Reading a nanobody interface with a MarR family regulator

The starting design is a 126-residue nanobody set against a largely helical surface of a MarR family winged helix-turn-helix transcriptional regulator from Rhodococcus. Structures and outcomes here are computed rather than measured, so every statement about binding is a prediction from a modelled interface.

Target sequence: MQLLDIHHRLGLEHRTLTRTIDSALRRHGLTHAKFEILDALVSATTAMAIVPLATKLQRHWTTTSSTVERLEAQGLVTRNKNPDNRRQSLVETTARGRAVYSAAQQSLLTLIESP

Starting nanobody: QVQLQESGGGLVQAGGSLRLSCAASGSTLSYYSMGWYRQAPGKEREFVAGIYWFRVARYADSVKGRFTISRDNAKNTVYLQMNSLKPEDTAVYYCAVILAFGGIRLSFSIDSVDYWGQGTQVTVSS

Predicted starting complex, target first:
Amino acid sequence: MQLLDIHHRLGLEHRTLTRTIDSALRRHGLTHAKFEILDALVSATTAMAIVPLATKLQRHWTTTSSTVERLEAQGLVTRNKNPDNRRQSLVETTARGRAVYSAAQQSLLTLIESP
Amino acid sequence: QVQLQESGGGLVQAGGSLRLSCAASGSTLSYYSMGWYRQAPGKEREFVAGIYWFRVARYADSVKGRFTISRDNAKNTVYLQMNSLKPEDTAVYYCAVILAFGGIRLSFSIDSVDYWGQGTQVTVSS
């Protein structure tokens, strides 16, 4: 009974934290998956193809491709064909995408460090 | 259960550089922070540098401008680049993980650390 109760409380605390982070990201039009992609692209400083991006995030490439499409529809990334391999698209952030990413980082920092 | 594997410690002359790394394994949670702490002989363990999962870093005043913390979320690995090392940087350096299960607020205080590494010795000679 007490061990089960402890496991239940830990699960509730984790779900509460996850919901709180997701809510903060949603204010910026982001999901966790979208934030991860923006974070990876900002860190890379260069355009990335879908498969290397998915590998970096330990995600399946189809999931990554779908999320990139959504980010592109929001104007937060662009996709352009790789001139050296026309079967590849290269993904990079837009100026708006970098601004949204920075604002989301600040919101997460405020949430984490608030009294 | 999280397991931490540190590497990169050693002996270096003052003014030199070292790069520490620490890989975390066994965690299935998406949101955790990592940090480096150090303990010199006869002193209390103290915070050196920490980094949130969204890659914002915090530093102790004594290392600002000389040390840089970074993380690779895909490898669950944190790095500490230590430049311009001084003899007072001599200590055992510990990797740490903070899982944030106790609320929405995180800090890098020693009491907030959930898992410690075994430590790696850094010795800076004059």
């Amino acid at each position: 009974m007490q061990l089960l109760d402890i496991h239940h409380r830990l699960g509730l605390e984790h779900r509460t934290l996850t919901r709180t982070i997701d809510s903060a990201l949603r204010r910026h039009g982001l999901t966790h998956a979208k934030f991860e992609i923006l974070d990876a692209l900002v860190s890379a400083t260069t355009a990335m193809a879908i498969v290397p991006l998915a590998t970096k995030l330990q995600r399946h490439w189809t999931t990554t491709s779908s999320t990139v499409e959504r980010l592109e529809a929001q104007g937060l990334v662009t996709r352009n064909k790789n001139p050296d391999n026309r079967r590849q698209s290269l993904v990079e952030t837009t100026a708006r995408g970098r601004a949204v990413y920075s604002a989301a980082q600040q919101s997460l920092l405020t949430l984490i460090e608030s009294p | 259960q999280v397991q931490l594997q540190e590497s990169g410690g050693g002996l270096v002359q003052a003014g030199g550089s070292l790069r520490l790394s620490c890989a975390a394994s066994g965690s299935t949670l998406s949101y955790y922070s990592m940090g480096w702490y150090r303990q010199a002989p006869g002193k209390e363990r103290e915070f050196v540098a920490g980094i949130y999962w969204f890659r914002v870093a915090r530093y102790a005043d004594s290392v600002k401008g000389r040390f840089t913390i970074s993380r690779d979320n895909a490898k669950n690995t944190v790095y500490l680049q230590m430049n311009s090392l001084k003899p007072e940087d001599t200590a055992v350096y510990y990797c740490a993980v903070i899982l944030a299960f106790g609320g929405i607020r995180l800090s890098f205080s020693i009491d907030s650390v959930d898992y410690w590494g075994q430590g790696t010795q850094v010795t800076v000679s004059s």

Residues are numbered sequentially along each chain, without an antibody numbering scheme. In the nanobody's CDR1, L29 touches the target's H14, and Y31 lies beside its H32. From CDR2, Y52, W53, F54 and V56 cover a mostly hydrophobic target patch that includes I21, F35, L108, L109 and I112, while R55 and R58 form salt bridges with the target's D39 and E113, respectively. CDR3 runs along the target's C-terminal end, and framework residue A74 meets the target's K56 and Q58.

Each round makes substitutions in the reference, the best nanobody so far, and is compared with it.

The first round combines Y31S, F101L, I104L and L106F. Y31 rests against the target's T18, I21 and H32, F101 grazes its E13, I104 touches its T20 and L111, and L106 holds its I112 through packing and a backbone hydrogen bond. Predicted affinity decreases, and the variant has no reliable placement. Losing the ring at 31 is a plausible cause, but the four changes cannot be separated.

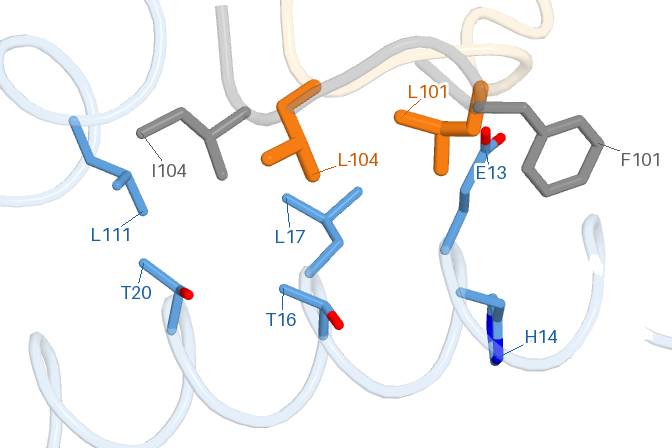
I104L and F101L near the target's E13, L17, T20 and L111, with old side chains gray, new ones orange and target residues blue. Throughout, dashed lines are the polar contacts of just the one model drawn; a bond that most other predictions lack is treated as absent in the text.

Round two tries Y52R. The tyrosine lies against the target's L109, I112 and E113 and hydrogen bonds to that glutamate. The substitution is expected to reduce affinity sharply, leaving no trustworthy pose. Arginine might seem a natural partner for E113, but it probably cannot replace a ring over the two hydrophobic residues, and it adds positive charge near the nanobody's own R58.

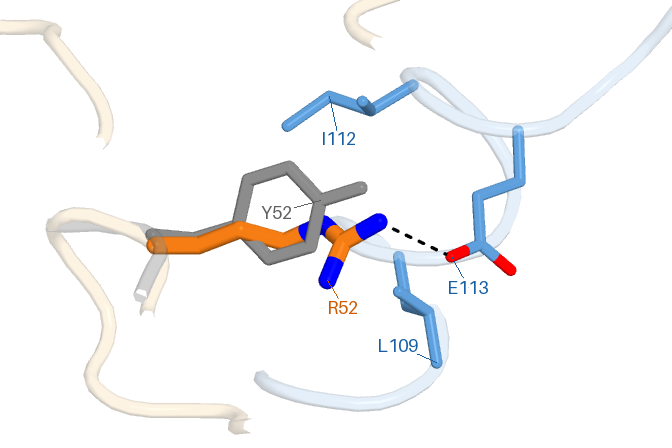
Y52R beside the target's L109, I112 and E113.

I104W, in round three, puts a large aromatic where isoleucine touches the target's T20 and L111. Predicted affinity is essentially unchanged, and the reference stays. The tryptophan finds no lasting contact, and the nanobody's R105 slips off the target's S114 and P115. These CDR3 contacts seem to contribute little.

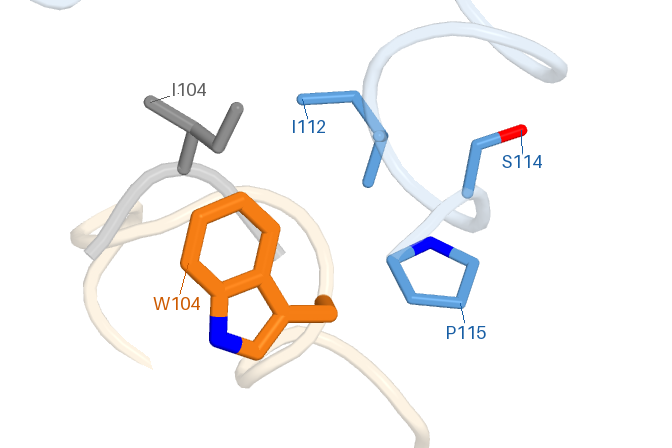
I104W with the target's I112, S114 and P115, the old nanobody overlaid on the new pose.

Round four makes Y52A, trimming the side chain that meets the target's L109, I112 and E113 to a methyl group. This is predicted to diminish binding, and the pose becomes uncertain. Alanine offers neither the ring's surface nor its hydroxyl. The penalty is smaller than with arginine, perhaps because a gap is easier to bear than a misplaced charge.

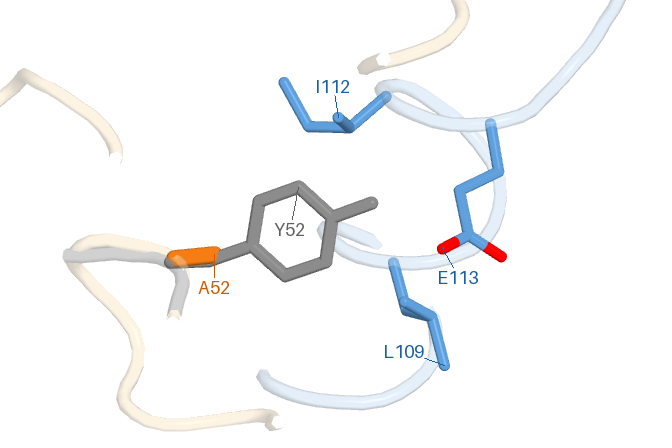
Y52A overlaid on the reference pose, with the target's L109, I112 and E113.

F54T, G103A, R105V and L106D arrive together in round five. F54 nestles among the target's F35, L108, L109 and I112, with a backbone hydrogen bond to its Q105. G103 brushes the target's L17, R105 touches its S114 and P115, and L106 its I112. Predicted affinity falls steeply, and no dependable pose emerges. Polar groups replace hydrophobic ones at both 54 and 106, and either could be costly.

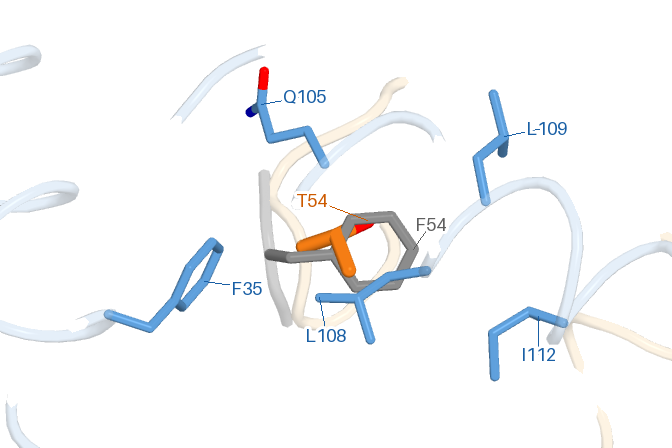
F54T overlaid on the reference pose, among the target's F35, Q105, L108, L109 and I112.

Round six is W53T, at a tryptophan that spans the target's I21, F35 and L108. A large decrease in affinity is predicted, with no clear way for the chains to sit together. A short polar side chain probably cannot bridge hydrophobic residues from separate helices as the broad indole does.

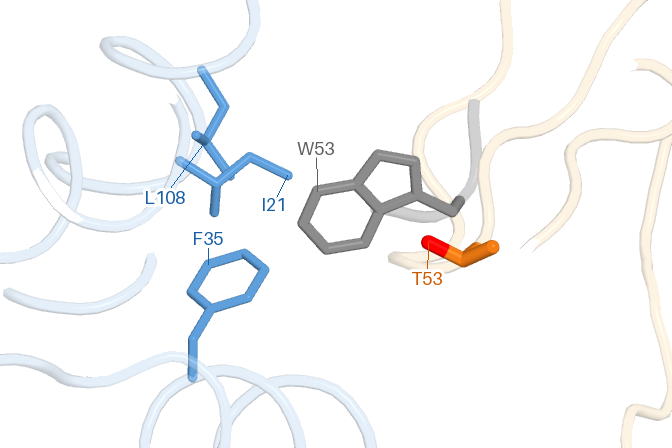
W53T facing the target's I21, F35 and L108.

In round seven, Y31Q replaces the tyrosine that lies on the target's T18, I21 and H32 and hydrogen bonds to the histidine. It is expected to reduce affinity greatly, and the nanobody's position is left unresolved. Glutamine can still make hydrogen bonds, so the flat aromatic surface is likely what is missed.

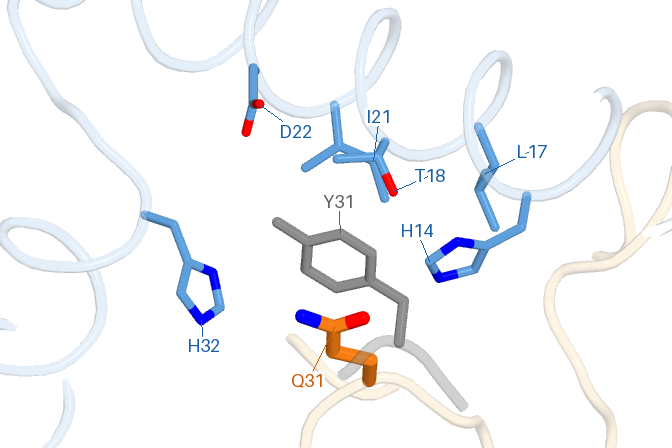
Y31Q overlaid on the reference pose, near the target's T18, I21 and H32.

Round eight brings S30G, Y31F, Y52F and R55N. S30 has no stable contact, Y31 and Y52 hydrogen bond to the target's H32 and E113 respectively, and R55 engages its D39 and S43. The set is predicted to diminish binding severely, and gives no credible pose. Both rings survive, but their hydroxyls and the charge at 55 go, which suggests that polar contacts matter too, without showing which.

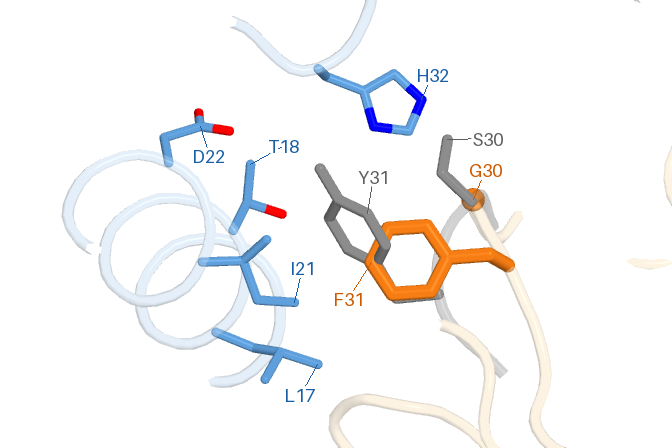
Y31F and S30G overlaid on the reference pose, near the target's T18, I21 and H32.

Round nine changes only one of those positions, with R55L. The arginine lies along the target's D39, forms a salt bridge with it, and hydrogen bonds to its backbone and to the target's S43. Predicted affinity decreases by a wide margin, and the placement is no longer convincing. Leucine can make none of these polar bonds and presumably leaves the aspartate without a partner.

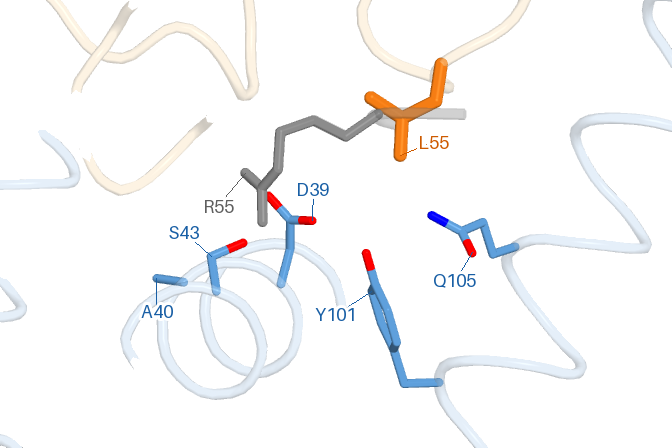
R55L near the target's D39 and S43.

R55K follows in round ten, at the same arginine beside the target's D39 and S43. It is expected to enhance affinity and becomes the reference. Lysine keeps the packing and salt bridge with D39 and the hydrogen bond to S43, though not the bond to the backbone. Keeping the charge probably preserves the site. The contacts do not explain the gain, although the smaller tip may fit more easily.

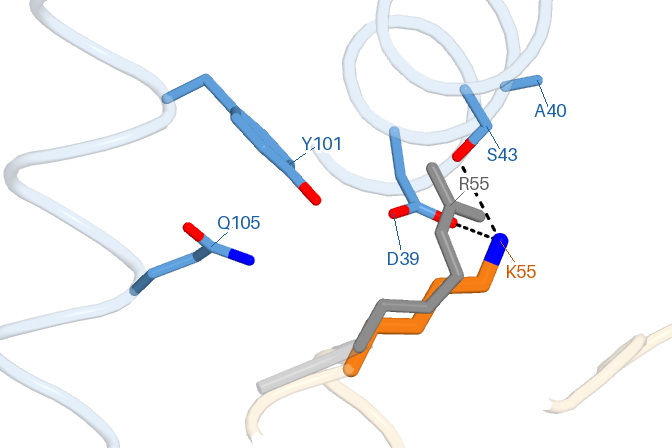
R55K near the target's D39 and S43.

Round eleven tests F54V on the ring that sits among the target's F35, L108, L109 and I112. The prediction is for much weaker binding, with no settled pose. Valine is hydrophobic but probably too short to reach all these neighbours, so hydrophobicity alone appears insufficient here.

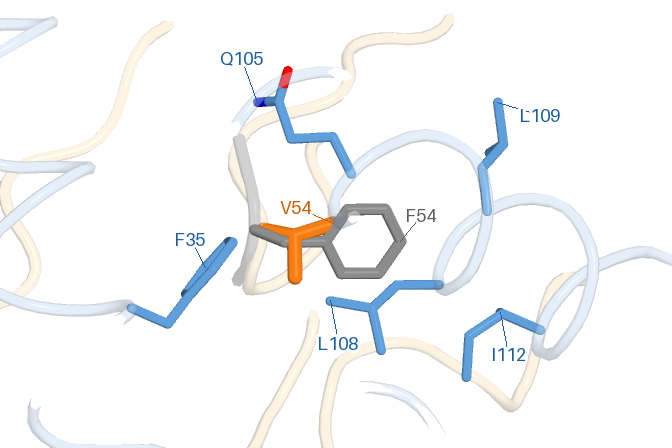
F54V overlaid on the reference pose, among the target's F35, Q105, L108, L109 and I112.

In round twelve, F101R replaces a CDR3 phenylalanine that, in the current reference, touches the target's L10. Predicted affinity increases, and the substitution is carried forward. The arginine only skims the target's E13 and L17, while the nanobody's R105 loses hydrogen bonds to the backbone of the target's S114 and P115. A positive charge near E13 may help, but no salt bridge appears and the contacts leave the gain unexplained.

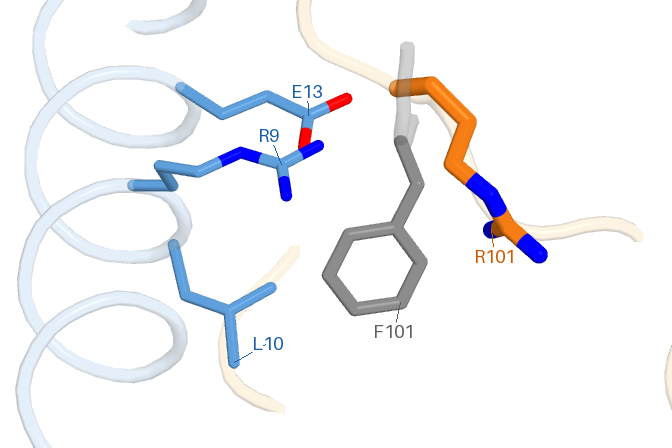
F101R with the target's R9, L10 and E13.

Round thirteen makes L106I, where leucine leans on the target's I112 and the two backbones share a hydrogen bond. Predicted binding holds about level, so leucine stays. Isoleucine keeps both interactions, though the nanobody's R105 loses touch with the target's P115. A backbone bond needs no particular side chain, and the two isomers apparently cover I112 similarly.

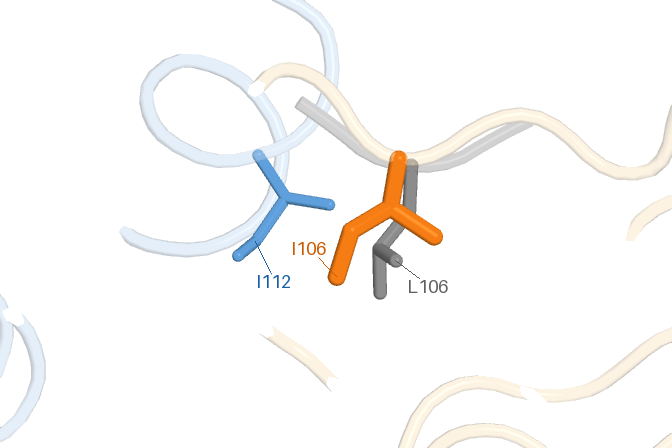
L106I against the target's I112.

F54Y, in round fourteen, adds a hydroxyl to the ring surrounded by the target's F35, L108, L109 and I112. It is predicted to diminish binding drastically, and the complex has no reliable arrangement. The hydroxyl likely crowds a nonpolar space with no hydrogen-bonding partner. Taken with valine, this suggests a pocket closely matched to phenylalanine.

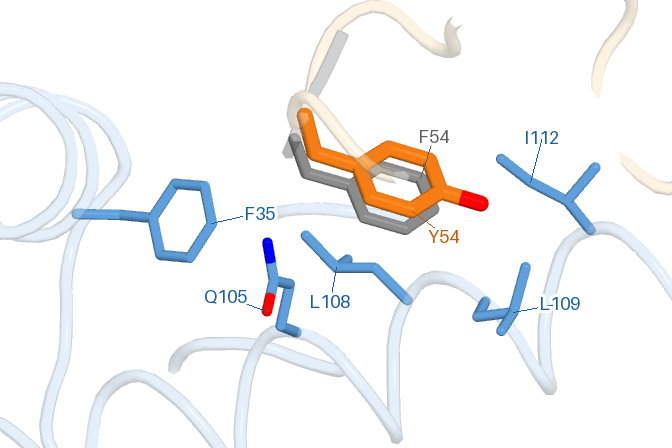
F54Y among the target's F35, Q105, L108, L109 and I112.

Round fifteen tries K55L on the lysine that pairs with the target's D39 and hydrogen bonds to its S43. Predicted affinity decreases. Leucine still rests against D39, but the salt bridge and hydrogen bond are gone. Leucine has now fallen short of both arginine and lysine, which points to the charged tip as the useful feature.

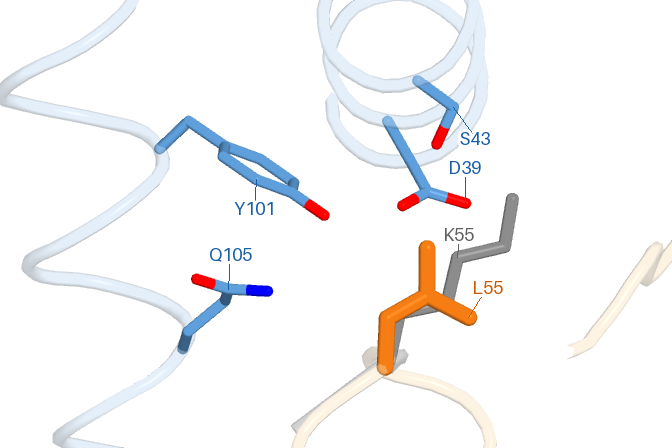
K55L near the target's D39 and S43.

Round sixteen is W53Y, at a tryptophan whose steady contact in this reference is the target's I21. The change is expected to reduce affinity heavily, and no firm pose is found. Since neither threonine nor tyrosine stands in for it, the indole's size and shape probably matter more than that contact alone implies.

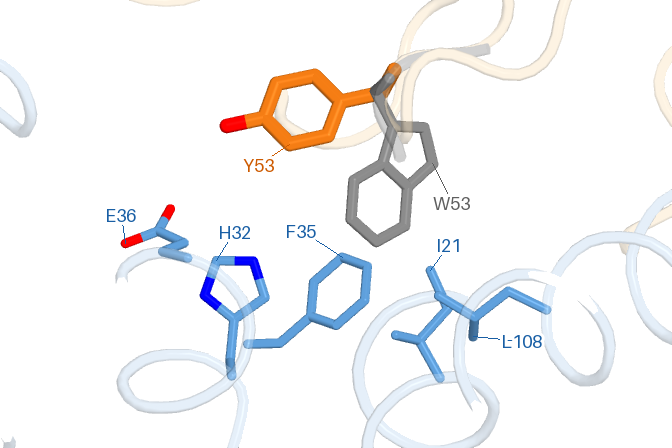
W53Y with the target's I21, H32, F35 and L108.

Y32N, A100D, L106I and I110V make up round seventeen. The nanobody's Y32 and I110 have no persistent contact, A100 touches the target's L17, and L106 holds its I112. Together they are predicted to boost binding, and all four enter the reference. N32 and V110 remain off the target, D100 still touches L17, and I106 keeps its hold on I112 while adding a backbone hydrogen bond to the target's S114.

Elsewhere, the nanobody's W53 gains contact with the target's H32, A74 with its L57, and R105 hydrogen bonds to the backbone of its L111, while I104 leaves the target's L17, T20 and L111. CDR3 seems to reseat along the target's tail. No single substitution can take the credit, and L106I alone made little predicted difference.

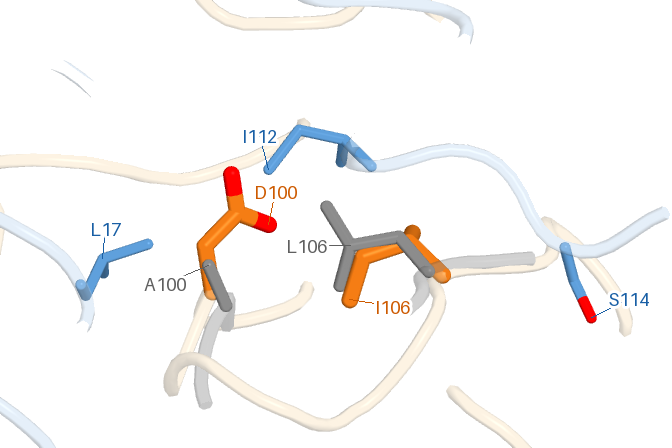
L106I and A100D with the target's L17, I112 and S114.

Round eighteen combines Y31N, Y52A, I98S and D100S. Y31 now lies on the target's L17, I21 and H32, Y52 on its L109, I112 and E113, and D100 on its L17, while I98 makes no regular contact. Predicted affinity decreases steeply, without a well-defined pose. Removing both tyrosines is the likely cause, given the earlier single substitutions, though the other changes may contribute.

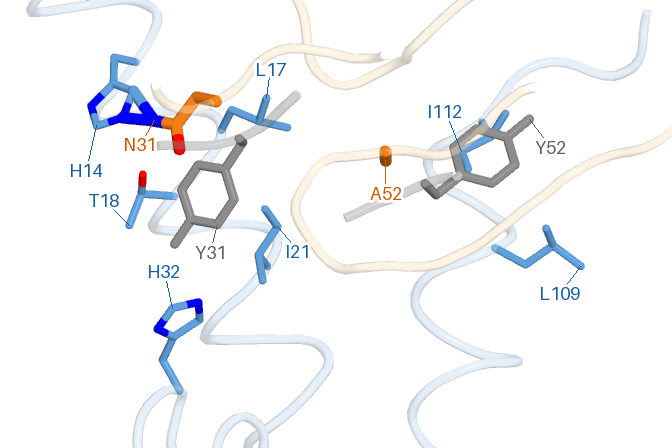
Y31N and Y52A with the target's L17, I21, H32, L109 and I112.

The best design is therefore the one from round seventeen, carrying Y32N, R55K, A100D, F101R, L106I and I110V. Its interface is modelled with confidence, and its predicted affinity is far above that of the start.

Final nanobody: QVQLQESGGGLVQAGGSLRLSCAASGSTLSYNSMGWYRQAPGKEREFVAGIYWFKVARYADSVKGRFTISRDNAKNTVYLQMNSLKPEDTAVYYCAVILDRGGIRISFSVDSVDYWGQGTQVTVSS

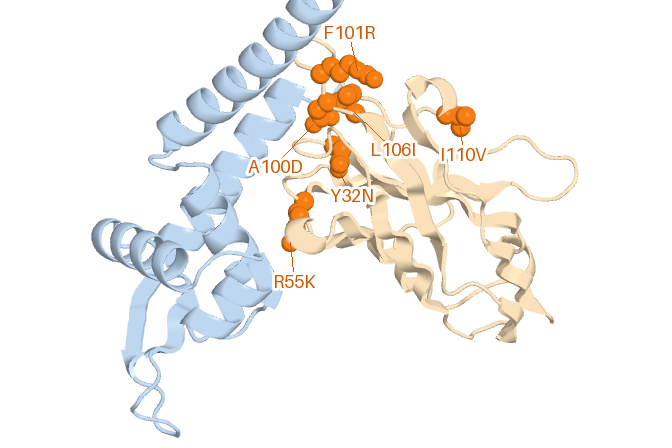
The whole final complex, with the target pale blue, the nanobody pale orange and side chains that differ from the start as orange spheres.

For this target, the predictions favor an aromatic core in the nanobody: tyrosine at 31 against the target's I21 and H32, tyrosine at 52 over its L109 and I112 with a hydrogen bond to E113, tryptophan at 53 across its I21, F35 and L108, and phenylalanine at 54 in the adjoining hydrophobic pocket. Beside that core they favor a positive charge at 55, preferably lysine, for the target's D39 and S43. The nanobody's V56 and R58 also stay in the interface but are untested.

CDR3 appears more forgiving. The models favor arginine over phenylalanine at 101, tolerate tryptophan at 104, and accept leucine or isoleucine at 106, where the backbone pairs with the target's I112. What they argue against is shrinking the core aromatics, putting arginine at 52, exchanging the rings at 53 or 54 even for tyrosine, and removing the charge at 55.